Student: The binder covers a surface formed by the target's N-terminal helix and the loop after it, nearby helices, and the C-terminal stretch. The target is the plant multifunctional methyltransferase subunit TRM112-like protein At1g22270: MRLLTHNMLSSTIKGVSNGFPLTIEAAKVVEKQVDMNSDFLKNIFSKIEWKPFVEAAKTLGFSELPEEDVQPSLLDSHEFLTKFHHALLEIHLEEGALVCPETGRKFPVNKGIPNMLLLEDEV

The starting design is a 65-residue minibinder: QSIEEEFRKHLRKGFGGQFPEDVEDLAKILAQVHRYVKKNPDARKKIKRFFNKLPGNEEALKLIQ

Folding the sequences together gives this model.
Amino acid sequence: MRLLTHNMLSSTIKGVSNGFPLTIEAAKVVEKQVDMNSDFLKNIFSKIEWKPFVEAAKTLGFSELPEEDVQPSLLDSHEFLTKFHHALLEIHLEEGALVCPETGRKFPVNKGIPNMLLLEDEV
Amino acid sequence: QSIEEEFRKHLRKGFGGQFPEDVEDLAKILAQVHRYVKKNPDARKKIKRFFNKLPGNEEALKLIQ
């Protein structure tokens, strides 16, 4: 699972009012090289929930993202784009769990795929 | 077409034909969440928010009514 995906996921448990971000429990993290596409990064930047993204990146072992004063002008920096690209697309959670921050319900991640299936009483 | 294939089609458009593994994985996740759409307004909202992050997603939003 890439952090692009993590930034889109929320707990869908019935009655959960604040199910985002999912907490990451990492058992196995891998890095995979991906060719950088500056246009994609510039288009997706405004759609990223930045603070959850930075915290998730730290949990997966990458702490080089700016936490404050994040503005669109950063997209003019090749150094920033390289770090943004690496954290968003090149870091993979292969084994672990995504945890509902309100209920503590764990969604397993195996072979990089979250299982988001809910029980009948959770919907 | 299955709901997973419909999500895959729109995700592929949203990613500009890039990241085919992520498209497959996200399509599976969204199909799992879509099972709850009629019973859970929050699941509907979360799927809509997902597609609102991707360009060219108007047709995908019809899947979650």

How do they fit together?

Tutor: Binder helix 1 and the following loop meet target Leu4, Phe40 and Leu89. Helix 2 runs from target Arg2 to the C-terminal stretch, and helix 3 lies along target Asn7 to Thr12. All structures and outcomes here are computed predictions, untested by experiment.

Student: What happens with I29L and L54I in the binder?

Tutor: The pair is predicted to weaken binding. Originally, Ile29 in helix 2 rests against target Leu9, Pro114 and Met116, and loop residue Leu54 against target Met8. Both changes alter branching and might disturb the fit, but the variant cannot be placed reliably. The start remains the working design.

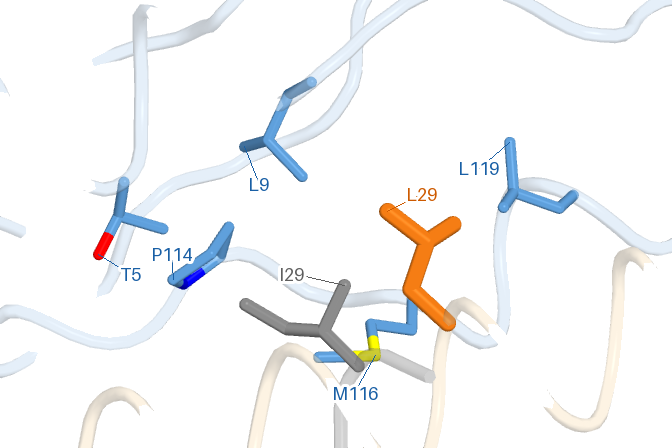
I29L near target Leu9, Pro114 and Met116, with the old side chain gray, the new one orange and target residues blue. Only one of the repeated predictions is pictured each time, with dashes for its possible hydrogen bonds; the text counts only contacts that most of the models share.

Student: What about D25S and L26K, both in helix 2?

Tutor: They are expected to reduce affinity sharply and are dropped. Asp25 only grazes target Gly112 and Ile113, while Leu26 sits against target Thr5. Burying a lysine's charge there could be costly, though there is no dependable structure to confirm it.

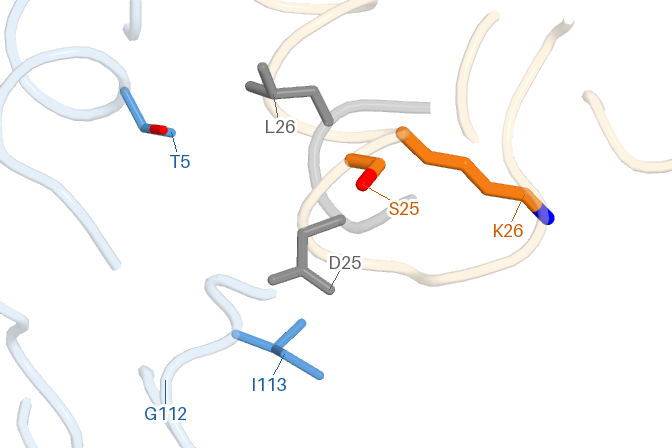
D25S and L26K beside target Thr5, Gly112 and Ile113.

Student: And F19Y with Y36R?

Tutor: Predicted binding is about the same, so neither is kept. Either ring at binder position 19 contacts target Phe40 and Leu89. In helix 2, Arg36 preserves the tyrosine's hydrogen bond to the target Leu118 backbone and adds a salt bridge to target Glu120, without net benefit.

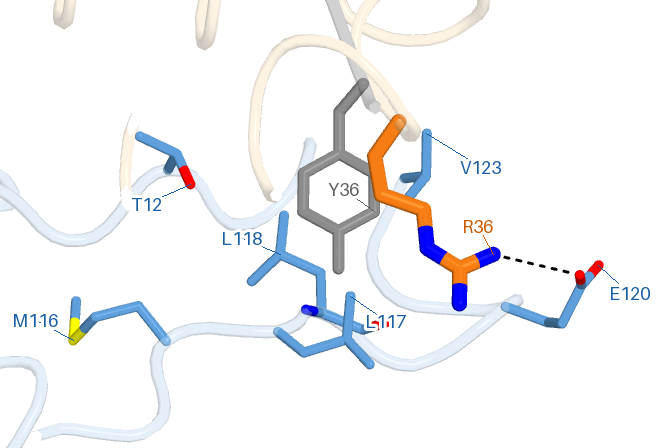
Y36R with target Leu117, Leu118, Glu120 and Val123.

Student: How does L26R with Y36L fare?

Tutor: This step is predicted to destabilize the complex greatly and is discarded. No trustworthy arrangement emerges, but leucine cannot make Tyr36's side-chain hydrogen bond, and a positive charge again replaces the leucine beside target Thr5. Either could contribute.

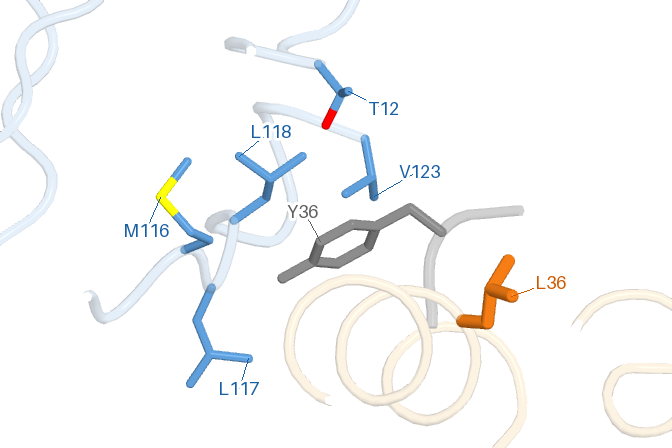
Y36L among target Leu117, Leu118 and Val123.

Student: What do F15I and R49V do?

Tutor: They are predicted to impair binding, so the start stays. Phe15 in helix 1 lies against target Leu4 and Phe40, and Arg49 in helix 3 pairs with target Glu49. The changes remove a broad ring and a charge, but the new contacts are too uncertain to say which matters.

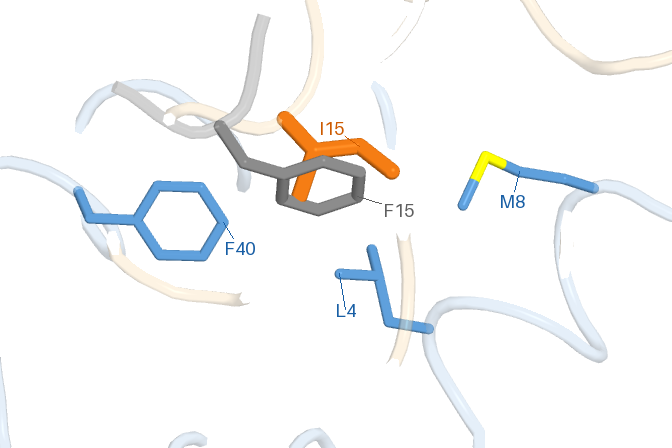
F15I near target Leu4, Met8 and Phe40.

Student: What about K46L and F50V in helix 3?

Tutor: Together they are predicted to strengthen binding greatly, and both enter the working design. Leu46 keeps the lysine's contacts with target Ser10 and Thr12 but loses its hydrogen bond to the Ser11 backbone. Val50 touches target Met8, as Phe50 did. Binder Asp42 now reaches target Thr12, and binder Arg49 trades its salt bridge for contact with Met8. Compact nonpolar side chains may seat this helix better, though neither change is tested alone.

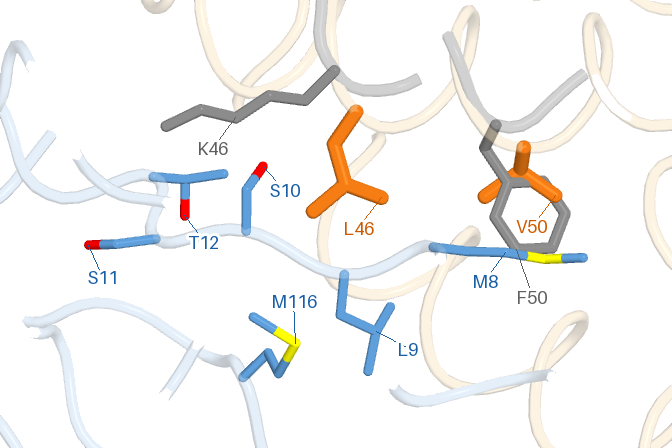
K46L and F50V with target Met8, Ser10, Ser11 and Thr12.

Student: From there, what follows from R35K and K53N?

Tutor: Expected affinity hardly moves, and neither is carried forward. Lys35 in helix 2 keeps the arginine's contact with target Leu117. Asn53 in helix 3 leans on target Lys47 instead of bonding to its backbone, while binder Arg49 gains polar contacts with target Asn7 and Glu49, perhaps compensating.

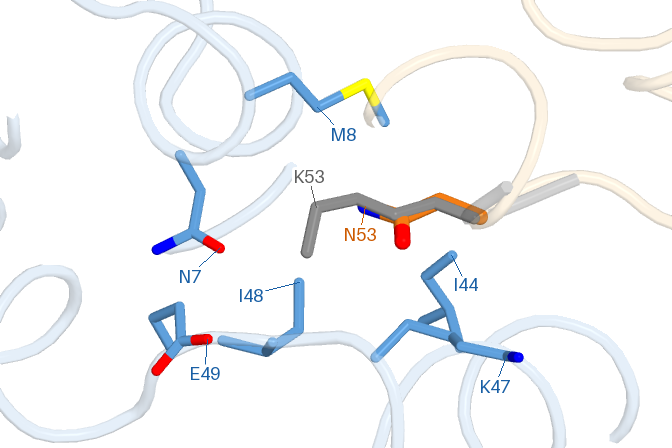
K53N near target Asn7, Lys47 and Glu49.

Student: And L26H with L46Y?

Tutor: That combination is predicted to impair binding severely and is set aside. His26 hydrogen-bonds to target Thr5 but loses the leucine's contact with Met8. Tyr46 meets target Thr12 and Lys14 rather than Ser10 and Thr12. The binder shifts, and its Asn40 and Asp42 lose hold of Thr12, suggesting that one or both rings fit poorly.

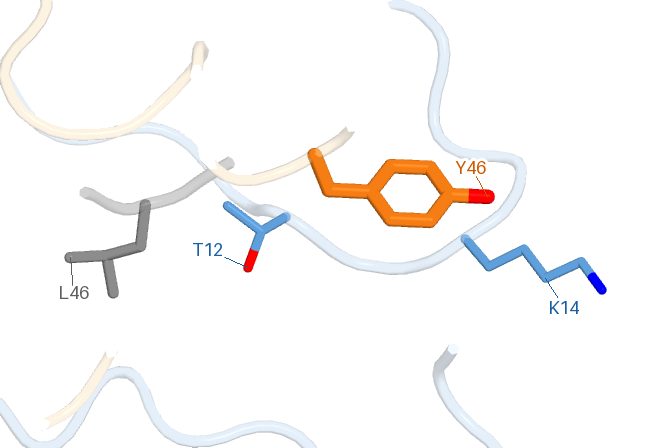
L46Y beside target Thr12 and Lys14, with the old binder superimposed on the new pose.

Student: Suppose L46Y comes with R49D instead?

Tutor: Binding is again predicted to weaken greatly, so the working design stands. Tyr46 contacts target Leu9, Ser10 and Thr12 and bonds to the Ser10 backbone, but Asp49 gives up the arginine's packing against target Met8 and Phe20. Binder Asp42 loses target Thr12 in both Tyr46 variants, which casts suspicion on the bulky ring without isolating it.

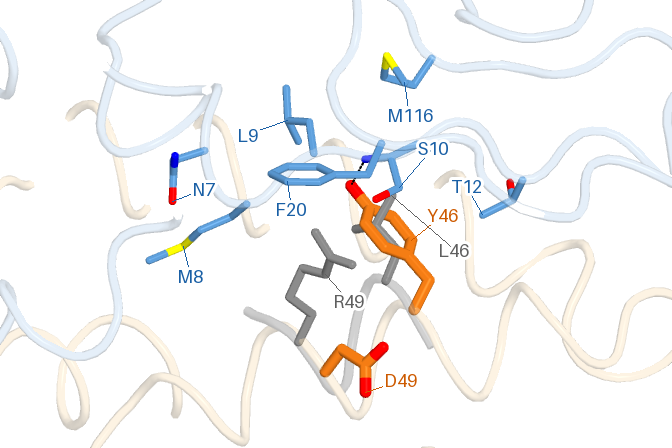
L46Y and R49D with target Met8, Ser10, Thr12 and Phe20.

Student: What about Y36H and L46K?

Tutor: They are expected to reduce affinity substantially and are not kept. His36 loses the tyrosine's contact with target Leu117 and its bond to the Leu118 backbone. Lys46 regains its bond to the target Ser11 backbone, while binder Arg49 leaves target Met8. This fits a preference for leucine at 46, although His36 may share the blame.

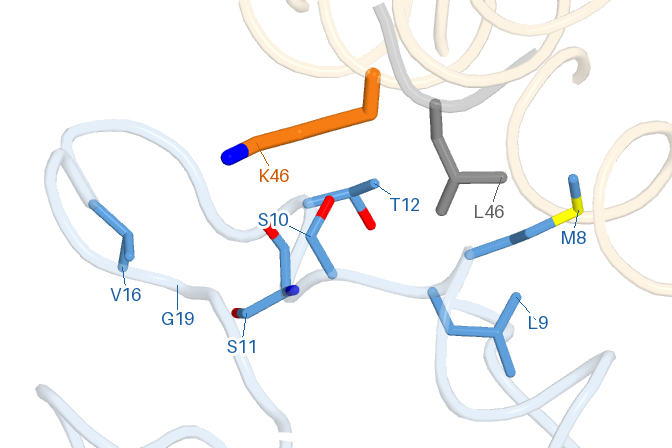
L46K near target Ser10, Ser11 and Thr12.

Student: How do Q18Y and Y36F compare?

Tutor: The complex is predicted to be about as stable as before, and neither is adopted. In the binder's first loop, Tyr18 merely brushes target Asn37, to which Gln18 hydrogen-bonds. Phe36 still contacts target Leu118 and Val123 without the backbone bond, so the tyrosine hydroxyl appears dispensable.

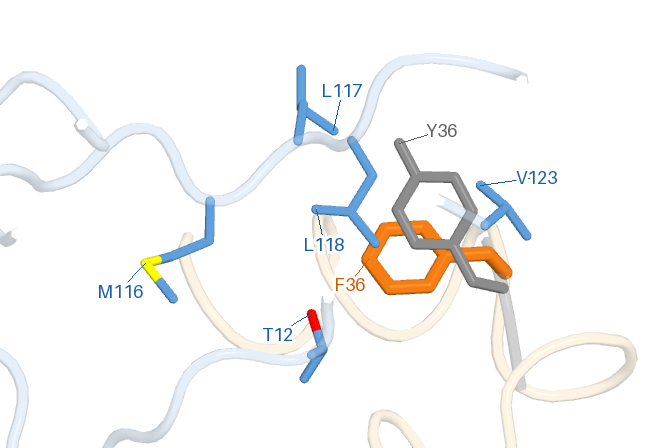
Y36F beside target Leu117, Leu118 and Val123.

Student: And E21R with L46M?

Tutor: This pair is predicted to destabilize the complex markedly and is dropped. Glu21 in helix 2 hydrogen-bonds to target His92, and Leu46 rests on target Ser10 and Thr12. The variant has no reliable placement, leaving open whether the charge reversal or the longer, more flexible methionine is responsible.

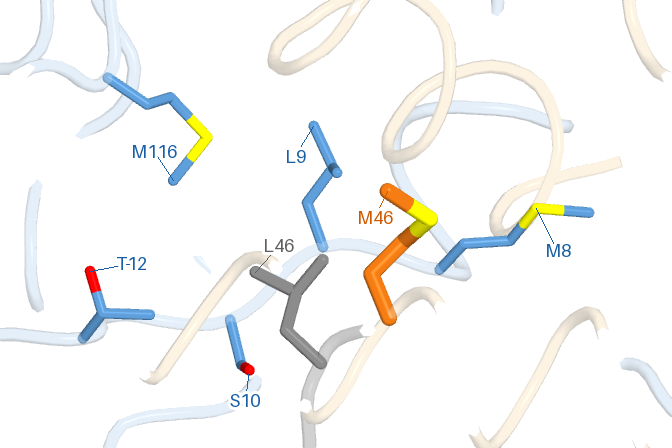
L46M near target Leu9, Ser10 and Thr12, with the variant superimposed on the earlier design's pose.

Student: What comes of D25N and L26Q?

Tutor: Predicted affinity is essentially unchanged, as is the working design. Asn25 settles against target Ile113, which Asp25 only skims. Gln26 replaces the leucine's packing on target Thr5 and Met8 with a hydrogen bond to Thr5. Position 26 thus seems able to accept a neutral polar side chain.

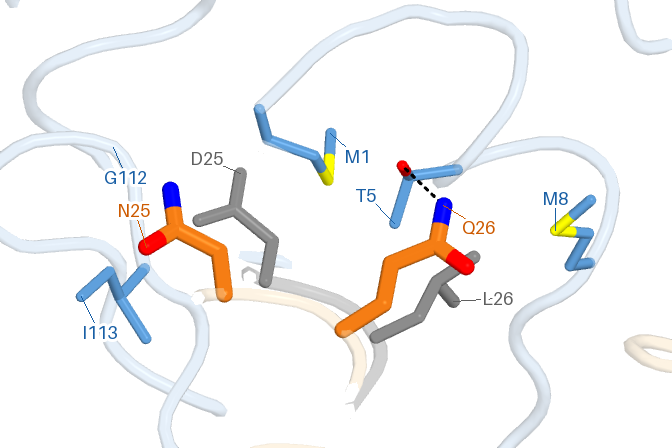
L26Q and D25N with target Thr5, Met8 and Ile113.

Student: What about K39N and D42N?

Tutor: They are predicted to improve binding, and both join the working design. Loop residue 39 exchanges contact with target Val123 for a hydrogen bond from its own backbone to target Lys14. In helix 3, Asn42 stays against target Thr12 and adds bonds to the Ile13 and Val16 backbone. Unlike aspartate, its amide can donate hydrogen bonds, which plausibly suits this loop, though the credit belongs to the pair.

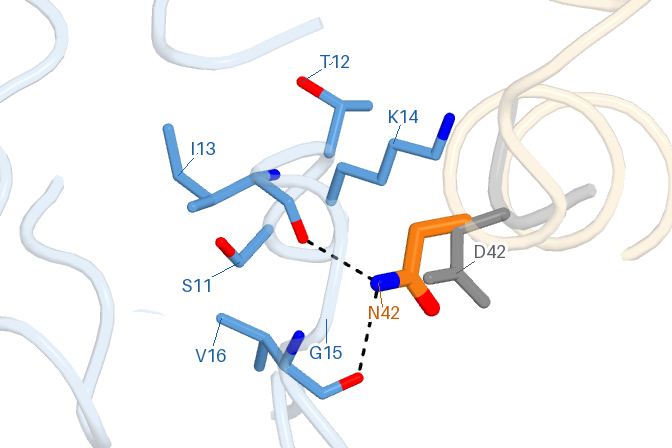
D42N beside target Thr12, Ile13 and Val16.

Student: How does a step with L26M and I29K turn out?

Tutor: It leaves predicted binding much the same and is not retained. Met26 keeps target Met8 but loses Thr5. Ile29 contacts target Leu9 and Pro114, whereas Lys29 lies along Leu9 and Met116 and bonds to the Pro114 backbone. Binder Gln18 and Gln32 lose hydrogen bonds, so gains and losses may cancel.

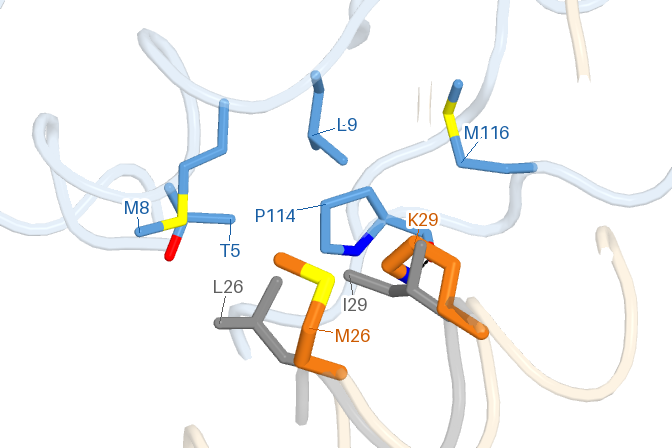
I29K and L26M among target Met8, Leu9, Pro114 and Met116.

Student: And D22L by itself?

Tutor: It is expected to enhance affinity and is carried forward. Asp22 in helix 2 forms a salt bridge with target Arg2 and a hydrogen bond with Thr5. Leu22 instead packs against Arg2, while binder Glu21 takes over the salt bridge and binder Phe19 reaches target Val34. The likely benefit is added nonpolar contact with the arginine's charge still paired.

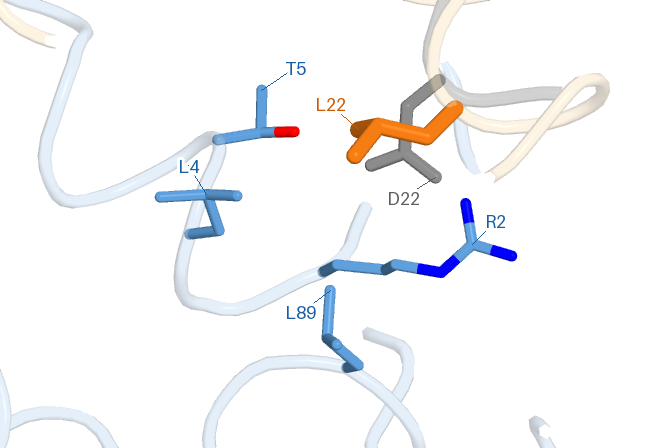
D22L near target Arg2, Leu4 and Thr5.

Student: What does E21W do then?

Tutor: No appreciable difference in binding is predicted, so Glu21 stays. Tryptophan lies against target Arg2 and Val34, and that packing may offset the lost salt bridge.

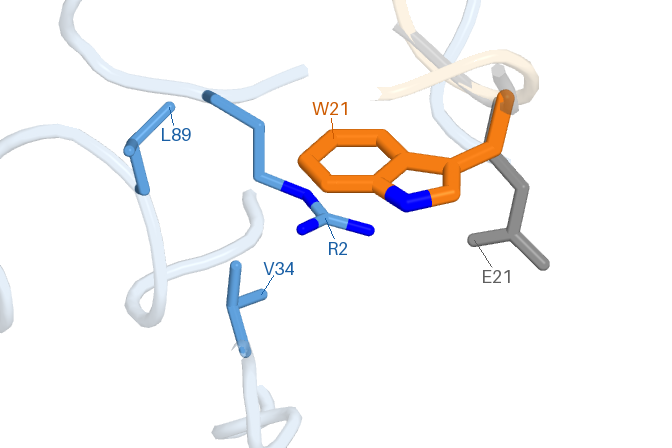
E21W with target Arg2, Val34 and Leu89.

Student: What about F19L and I29L?

Tutor: Modelled stability is about level, and neither is taken up. Leu19 retains target Phe40 and Leu89 but loses Val34, while Leu29 adds target Leu9 and Met116 to the Pro114 contact. Tolerance of Leu29 here points toward L54I as the trouble in the first step, although the surrounding sequence differs.

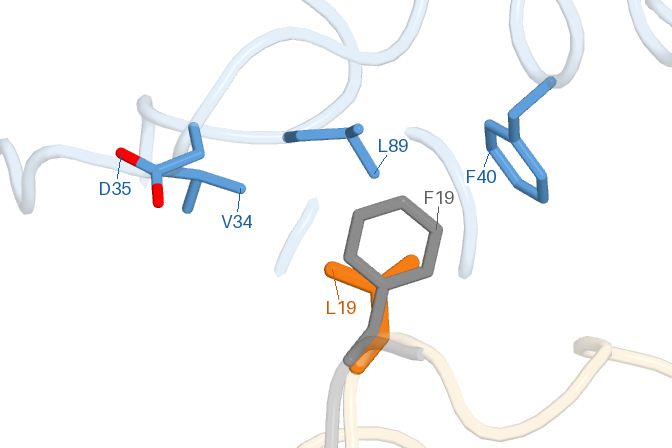
F19L beside target Val34, Phe40 and Leu89.

Student: Which design ranks highest overall?

Tutor: The one carrying D22L, K39N, D42N, K46L and F50V, which together are predicted to strengthen binding greatly over the start, with a confidently modelled interface: QSIEEEFRKHLRKGFGGQFPELVEDLAKILAQVHRYVKNNPNARKLIKRVFNKLPGNEEALKLIQ

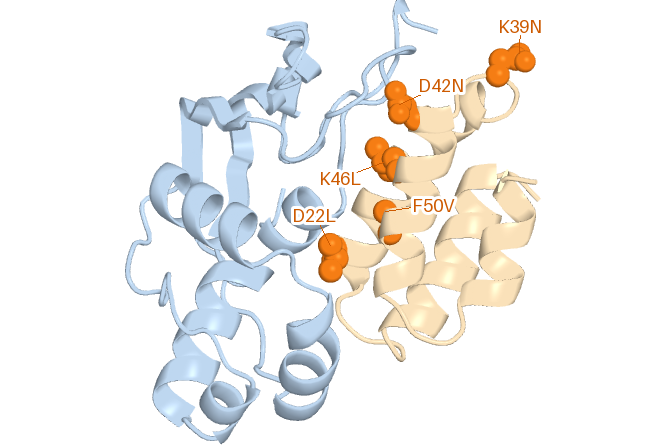
The whole final complex, with the target pale blue, the binder pale orange and side chains that differ from the start as orange spheres.

Student: So what does this target want from a binder?

Tutor: The predictions favor compact nonpolar residues on helix 3, with Leu46 against target Leu9 and Thr12, and Val50 against target Met8. They also favor asparagines at binder positions 39 and 42, the latter bonding to the target's loop backbone. Both preferences rest on paired changes, whereas leucine at 22, against target Arg2, is supported on its own.

Binder Phe15 and Phe19 cover the patch around target Phe40, Tyr36 lies along the target's C-terminal stretch, and binder Arg49 rests on target Met8 and Phe20. There is some latitude: position 19 accepts tyrosine or leucine, 36 phenylalanine or arginine, and 26 methionine or glutamine.

The predictions argue against a positive charge at binder position 26 and against lysine, tyrosine or methionine at 46, though each comes with a second change. They also favor judging the whole fit, since an extra hydrogen bond or salt bridge often brings no predicted gain.